Scientist: The target is a bacterial DUF4440 domain-containing protein. Where does the nanobody sit on it? These are the starting sequences.

Target: MELTQYTDEQLWEIGNALMDNLMQASTEIDHQSHVQDFTQRLSDIVQPEYFERVVKKYQQEKGLFTARTPVDIFRRESSVAFVWKQGFSLAKGEFVAEMVMMKVDGRWLVDHAAVF

Nanobody: QVQLVESGGALVQPGGSLRLSCAASGFTFIISRMKWYRQAPGKEREWVAAIIIEIDITTYEDSVKGRFTISRDDARNTVYLQMNSLKPEDTAVYYCAAIARYKGLGGYQLQLKSHWGQGTQVTVSS

Predicted structure:
């Protein structure tokens, strides 16, 4: 995979679109939609029962995702990492949202996603 | 607010083709992704295909890959699902959905909303 063919703007658009989907699916507690862009490795980790536990816990403790603000992008040899600031409706302060994407067989897939 | 209207559902024979349309309106949001889902009688709704609107990146559920193609008409903000080699198991109500992304005034803050259409019936039977 050659990342040099992509501008930062193009990578941000791809990354934001992947993150939009997995976060909105998390809000809706929709596992199938949540993992639709995941690598097999990440899909094996984020099983339906685990996903539901995590989502219900953060929604109870922090509420729903609010504004997500881009911070920076990090190019690796074969992947791209992103960092955002993330708000929640029932929690004060700023949280970290992060995601790593890579291109597998012509498709951009999410290999890591976390909010803390 | 984004509104979605699906059309094109019909009764077809196995092996036939159909093209579904999803027309989106409401331009106060950036549509991030448009998706097709389907729900067969007695089954849970399942994801079928998606397109990242701004960059035309398409993704498909494994069972439809190679048979279905999602595409976009820039001039009318319409998304299509071309369905070829249809099988009885493709029988379902097909729904268009969109993830809309909102940017704040003068900024880059991202807030998300999901929108759903009313559905269009596709029936594949001899």
């Amino acid at each position: 995979m050659e990342l040099t063919q992509y501008t930062d703007e193009q990578l941000w658009e791809i990354g934001n679109a992947l993150m939009d989907n997995l976060m909105q699916a998390s809000t809706e507690i929709d596992h199938q939609s949540h993992v639709q862009d995941f690598t097999q490795r990440l899909s094996d980790i984020v099983q339906p029962e685990y996903f539901e536990r995590v989502v219900k816990k953060y929604q109870q403790e922090k509420g729903l995702f609010t504004a997500r603000t881009p911070v920076d992008i990090f190019r690796r040899e074969s992947s791209v990492a992103f960092v955002w600031k993330q708000g929640f409706s029932l929690a004060k302060g700023e949280f970290v949202a992060e995601m790593v994407m890579m291109k597998v067989d012509g498709r951009w897939l999410v290999d890591h996603a976390a909010v803390f | 607010q984004v509104q979605l209207v699906e059309s094109g559902g019909a009764l077809v024979q196995p092996g036939g083709s159909l093209r579904l349309s999803c027309a989106a309106s409401g331009f106060t949001f950036i549509i991030s992704r448009m998706k097709w889902y389907r729900q067969a009688p007695g089954k849970e709704r399942e994801w079928v295909a998606a397109i990242i609107i701004e960059i035309d990146i398409t993704t498909y559920e494994d069972s439809v890959k190679g048979r279905f193609t999602i595409s976009r008409d820039d001039a009318r903000n319409t998304v299509y699902l071309q369905m070829n080699s249809l099988k009885p198991e493709d029988t379902a109500v097909y729904y268009c959905a969109a993830i809309a992304r909102y940017k704040g005034l003068g900024g880059y803050q991202l807030q998300l909303k999901s929108h759903w259409g009313q559905g269009t019936q596709v029936t594949v039977s001899s």

Colleague: It covers a largely helical face that includes target A17, D20, N21 and Q24, and reaches the loop residues Q36 and D37 and neighboring strands. Numbering is sequential along each chain, with no antibody scheme. All structures and binding effects here are predicted rather than measured.

Scientist: Each variant is compared with the parent sequence, meaning the best design so far. What do the binder replacements K35G, I57F and Y108R do together?

Colleague: The variant ranks far worse. In the parent, K35 hydrogen-bonds to target N21, I57 rests on target I14, and Y108 lies against target P70. The variant has no reliable pose, and the three effects cannot be separated.

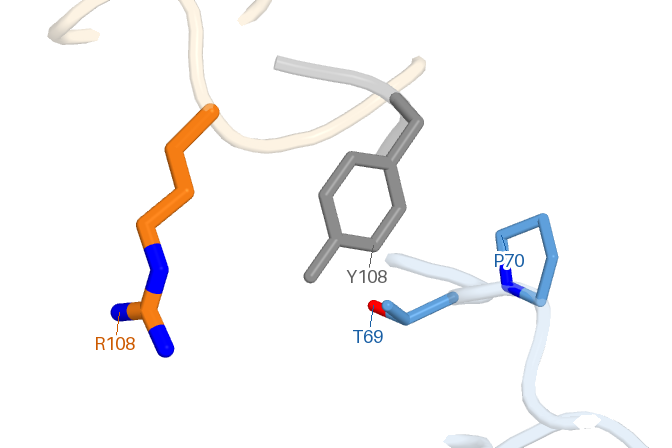
Y108R is overlaid on the parent's pose near target T69 and P70, with the old side chain gray, the new one orange and target residues blue. The close-ups each come from a single predicted structure, whose polar contacts are dashed; a bond that most other predictions lack is treated as absent in the text.

Scientist: And R33N with K35S and L110R?

Colleague: Computed binding goes down sharply, with no dependable pose. The parent's R33, in CDR1, forms a salt bridge with target D37 and hydrogen-bonds to target Q36 and the A17 backbone, while L110 pairs its backbone with that of target R68. Shortening both basic CDR1 side chains may put their partners out of reach, though L110R could also contribute.

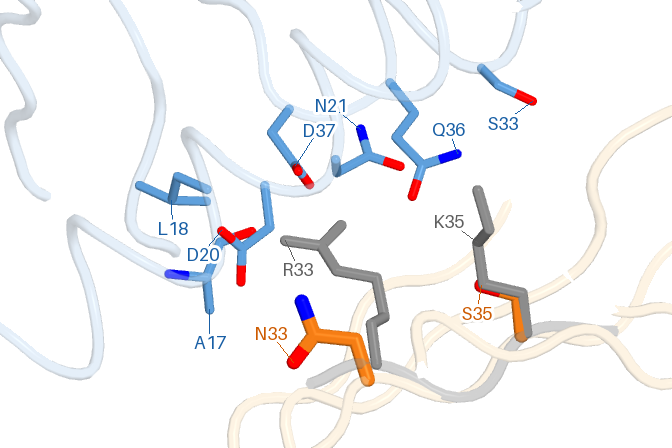
R33N and K35S are overlaid on the parent's pose near target N21, Q36 and D37.

Scientist: What about K35Q, L110N and S114M?

Colleague: That set comes out far behind in the prediction and cannot be placed with confidence. Binder S114, in CDR3, hydrogen-bonds to target Q24 and E28, and methionine lacks its hydroxyl. The lysine's charge and the leucine's nonpolar surface disappear too, so the cause stays open.

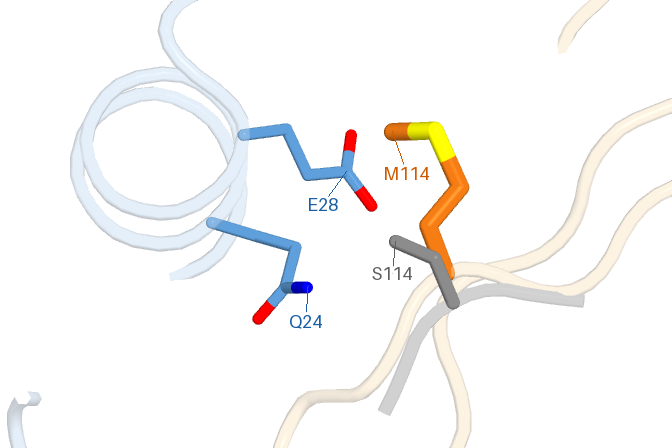
S114M is overlaid on the parent's pose beside target Q24 and E28.

Scientist: What does R33V do alone?

Colleague: The modelled interface deteriorates severely, leaving no trustworthy pose. Valine is short and nonpolar, so it cannot reproduce arginine's bonds to target Q36 and D37. This parent appears to depend on those bonds, or on arginine's packing against target N21.

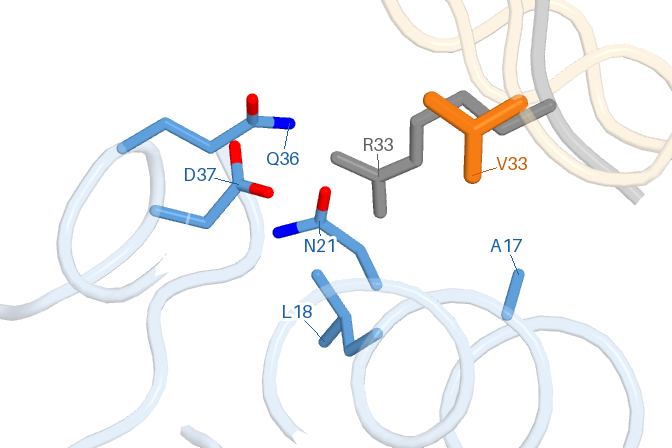
R33V is shown with target A17, N21, Q36 and D37.

Scientist: How does Y108Q, in CDR3, fare?

Colleague: It ranks about the same, so the parent sequence stays. Glutamine gives up tyrosine's contact with target P70 and finds no stable partner, and binder S32 stops packing against target D20. The ring's contact therefore seems to contribute little.

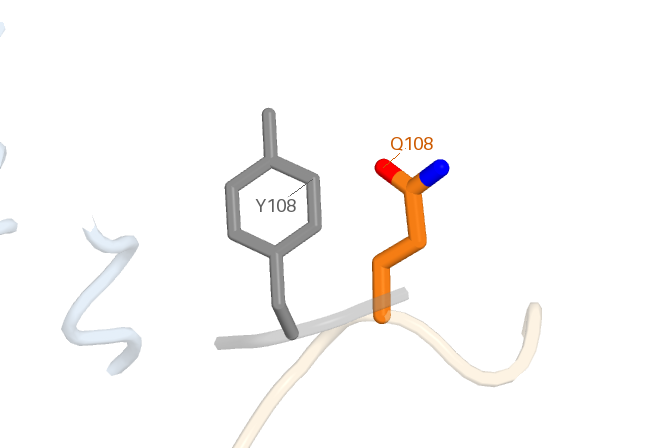
Y108Q is shown with the parent overlaid on the new pose and no target residue near enough to draw.

Scientist: Suppose T59H, R101G and Y108H come together.

Colleague: The variant ranks far worse, and its placement is uncertain. The parent's T59 touches target R107, and its R101 forms a salt bridge with target D20. Glycine removes that charge and may loosen CDR3, but either histidine could share the blame.

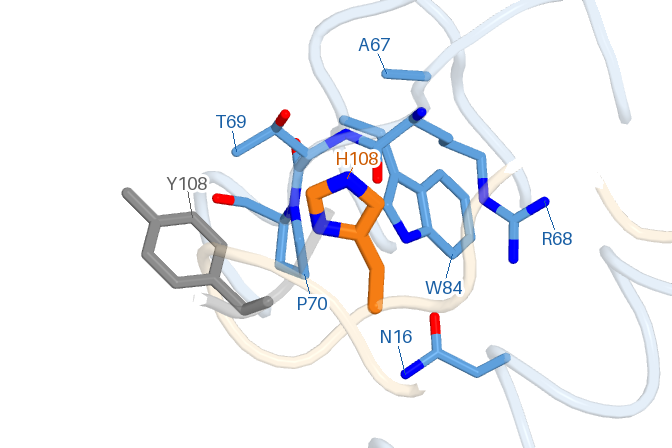
Y108H is overlaid on the parent's pose near target N16, R68, P70 and W84.

Scientist: And R33S by itself?

Colleague: Predicted binding drops steeply, with no convincing pose. Serine can hydrogen-bond, but it is probably too short to span target A17, N21, Q36 and D37 as arginine does. In this parent, a small polar residue serves no better than a small nonpolar one.

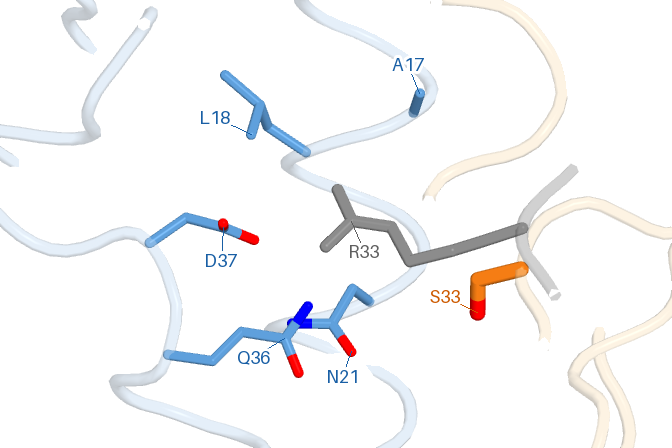
R33S is shown with target A17, N21, Q36 and D37.

Scientist: What happens with I57Q, in CDR2?

Colleague: The modelled interface improves greatly, and this becomes the parent sequence. Where isoleucine leans on target I14, glutamine lies against target R107 and W108 and hydrogen-bonds to the W108 backbone. Its amide seems well suited to the exposed backbone of that strand. Binder Y37 and T58 also gain hydrogen bonds to target D30 and R107 respectively, and binder T59 meets target Q36, while binder I52 leaves target A17.

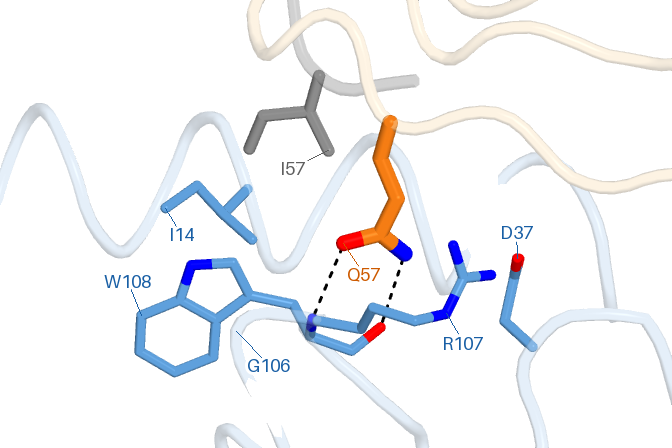
I57Q is shown with target I14, D37, R107 and W108.

Scientist: From there, what do S32T, Q57V and L112Y do?

Colleague: They come out far behind in the prediction, without a settled pose. In the parent, S32 hydrogen-bonds to target D20, and L112 sits against target D20 and Q24. Valine cannot make glutamine's side-chain bond to target W108, which is a plausible cause, though this variant does not isolate it.

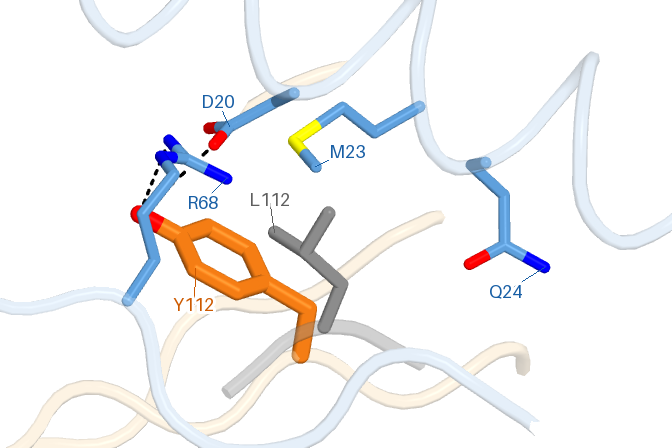
L112Y is shown with target D20, M23, Q24 and R68.

Scientist: How about R33I?

Colleague: It ranks better and is carried forward. Isoleucine keeps the packing against target N21 while giving up the bonds to target Q36 and D37. Binder K35 takes over from Y37 in hydrogen-bonding to target S33, and the framework residues Y37 and W47 gain packing. Binder Q57 now bonds to target D37, which may make arginine dispensable. The valine and serine variants lack Q57, so their poor showing could reflect that difference as well as their smaller size.

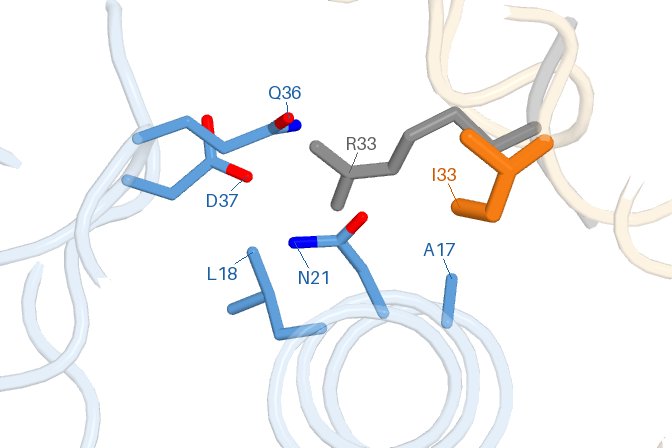
R33I is shown with target A17, N21, Q36 and D37.

Scientist: What does Q57I do in this parent?

Colleague: Computed binding falls a long way, and no reliable pose remains. Isoleucine has no amide to bond with target D37 or the W108 backbone. The starting design holds a pose with I57, but it also has R33, which suggests that target D37 needs a polar partner from one of these positions.

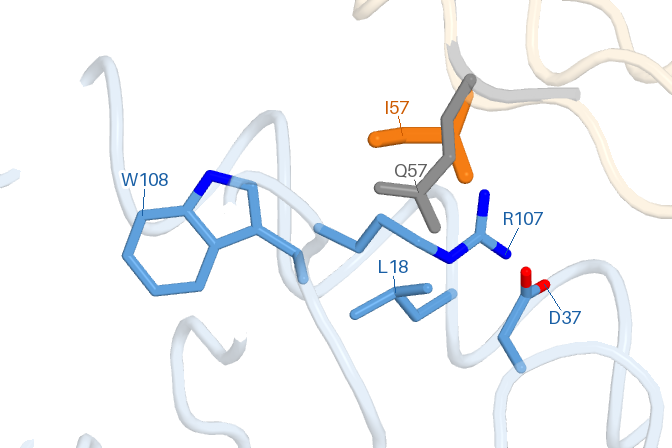
Q57I is overlaid on the parent's pose near target L18, D37, R107 and W108.

Scientist: And Q57D?

Colleague: This variant ranks far worse and has no clear docking position. Aspartate is shorter than glutamine and lacks its hydrogen-bond donor. Although target R107 is positive, the new negative charge would also lie near target D37, which probably repels it.

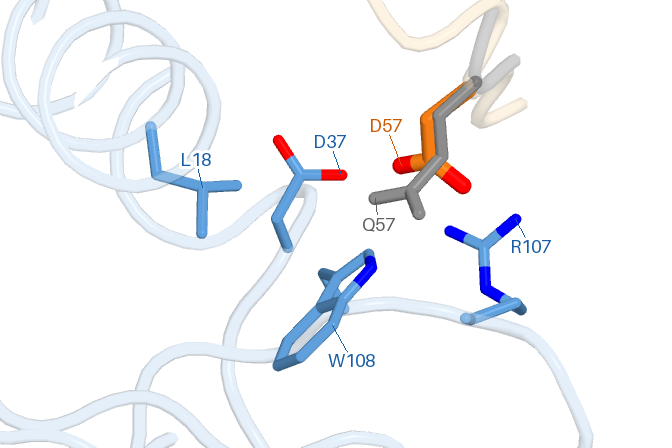
Q57D is overlaid on the parent's pose near target L18, D37, R107 and W108.

Scientist: What is the effect of R101K, in CDR3?

Colleague: The prediction is essentially level, and arginine stays. Its salt bridge with target D20 dwindles to a glancing contact from lysine. Binder S32 and L110 also lose their hydrogen bonds to target D20 and R68 respectively. The contacts do not explain why these losses cost so little.

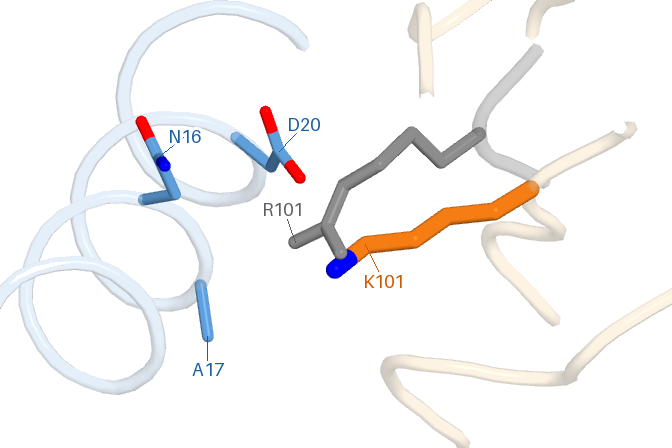
R101K is shown with target N16, A17 and D20.

Scientist: And I33H?

Colleague: Computed binding is about unchanged, so the parent keeps isoleucine. Histidine still lies against target N21 and adds packing and a backbone hydrogen bond at target A17, but binder Q57 loses its bond to target D37. The gain and loss may cancel.

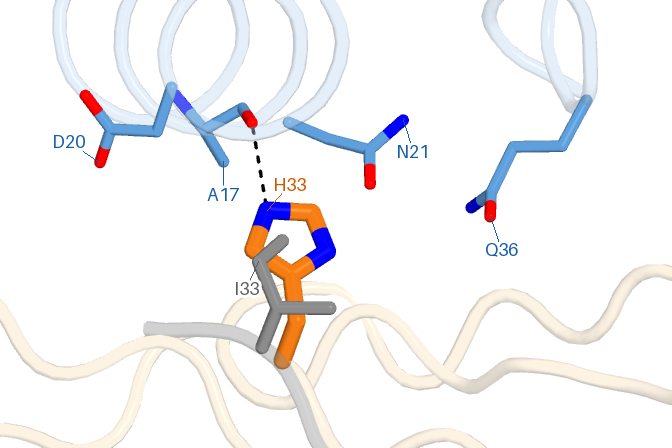
I33H is shown with target A17, D20, N21 and Q36.

Scientist: How does S114R compare?

Colleague: It ranks worse. Serine's hydrogen bonds to target Q24 and E28 give way to packing and a salt bridge with E28 alone, and binder Y37 stops packing against target D30. A small hydroxyl may fit this spot better than a long, flexible side chain, even one of complementary charge.

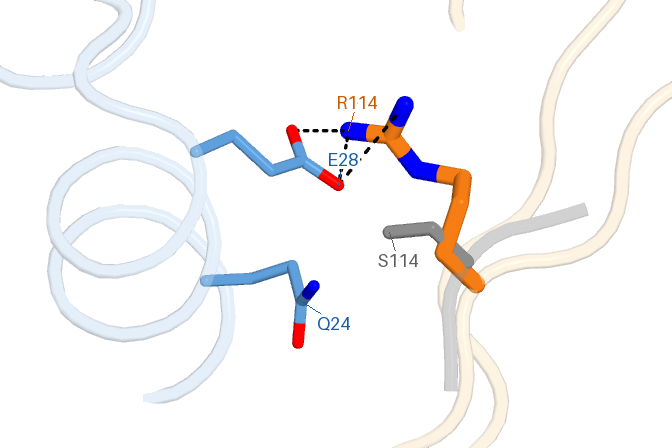
S114R is shown with target Q24 and E28.

Scientist: What about I30G, D56G and L112Y together?

Colleague: They come out ahead in the prediction, and all three enter the parent sequence. Binder positions 30 and 56 have no lasting target contact before or after. At 112, leucine's packing against target D20 and Q24 becomes a hydrogen bond from the tyrosine's backbone to Q24. Binder W47, R101 and Y108 gain contacts with target Q32, A17 and E13 respectively. Meanwhile, binder S32 and L110 lose their hydrogen bonds to target D20 and R68, and binder Q109 leaves target A67. The glycines may let the loops resettle, but no single replacement can be credited.

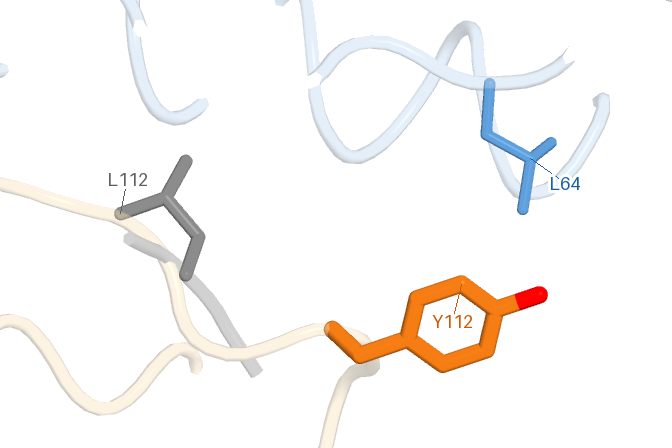
L112Y is shown near target L64, with the parent overlaid on the new pose.

Scientist: What does Q57Y do?

Colleague: The modelled interface deteriorates badly, with no credible pose. The parent's glutamine fits against target R107 and W108 while bonding to D37 and the W108 backbone. Tyrosine has a hydroxyl, but its bulky, rigid ring probably cannot match that geometry.

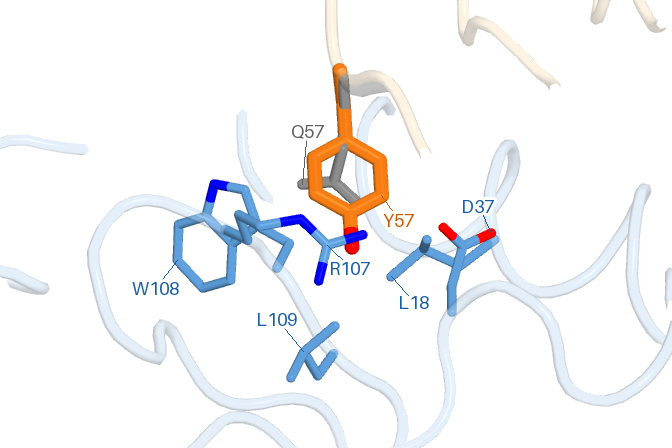
Q57Y is overlaid on the parent's pose near target D37, R107, W108 and L109.

Scientist: And Q57E with T59S and I99D?

Colleague: The variant ranks far worse, and its pose is unresolved. In the parent, T59 touches target Q36 and hydrogen-bonds to target D37 and R107, while I99 rests on target N21 and Q24. Glutamate loses the donor at 57, serine loses a methyl group, and aspartate replaces a nonpolar surface. Extra negative charge likely suits this acidic face poorly, though the effects are entangled.

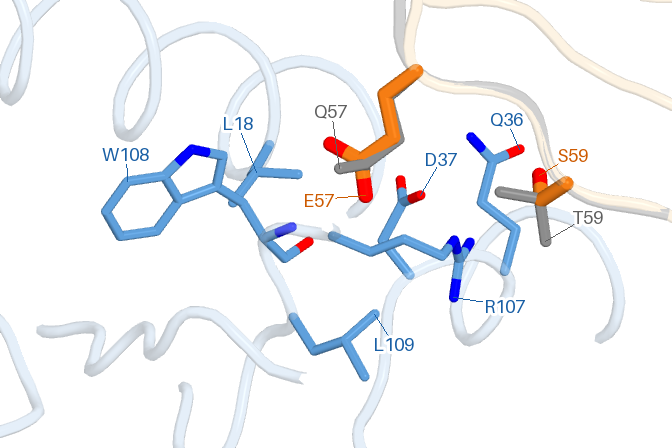
Q57E and T59S are overlaid on the parent's pose near target Q36, D37, R107 and W108.

Scientist: Which design ranks best overall?

Colleague: The one carrying I30G, R33I, D56G, I57Q and L112Y. It ranks far better than the start, and its interface is confidently predicted.

Its sequence is: QVQLVESGGALVQPGGSLRLSCAASGFTFGISIMKWYRQAPGKEREWVAAIIIEIGQTTYEDSVKGRFTISRDDARNTVYLQMNSLKPEDTAVYYCAAIARYKGLGGYQLQYKSHWGQGTQVTVSS

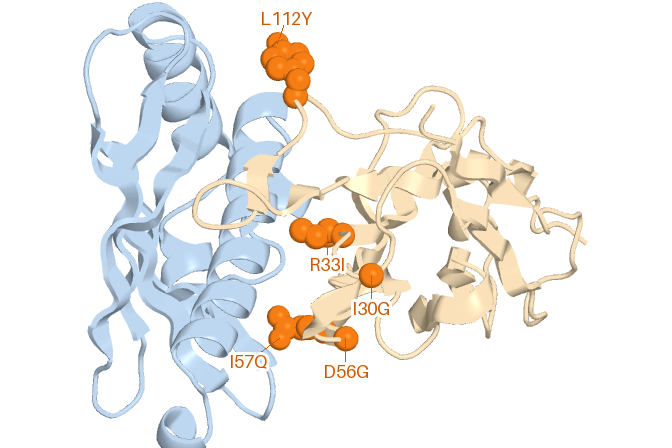
The whole final complex is shown with the target pale blue, the binder pale orange and the side chains that differ from the start as orange spheres.

Scientist: So what does this target want from a binder?

Colleague: Above all, the predictions favor glutamine at binder position 57, a neutral amide that reaches target D37 and the W108 backbone. With that in place, they favor isoleucine or histidine at 33, packed against target N21. They prefer serine to arginine at 114, beside target E28, and favor glycines at 30 and 56 with tyrosine at 112 as a set.

The modelled interface also rests on binder K35, Y37, W47 and T59 for hydrogen bonds and packing, and on nonpolar I99, though no variant isolates their roles. There seems to be more freedom at binder positions 101 and 108, where lysine and glutamine respectively make little difference. The predictions argue against nonpolar, aromatic or acidic residues at 57, and against small residues at 33, at least when Q57 is absent.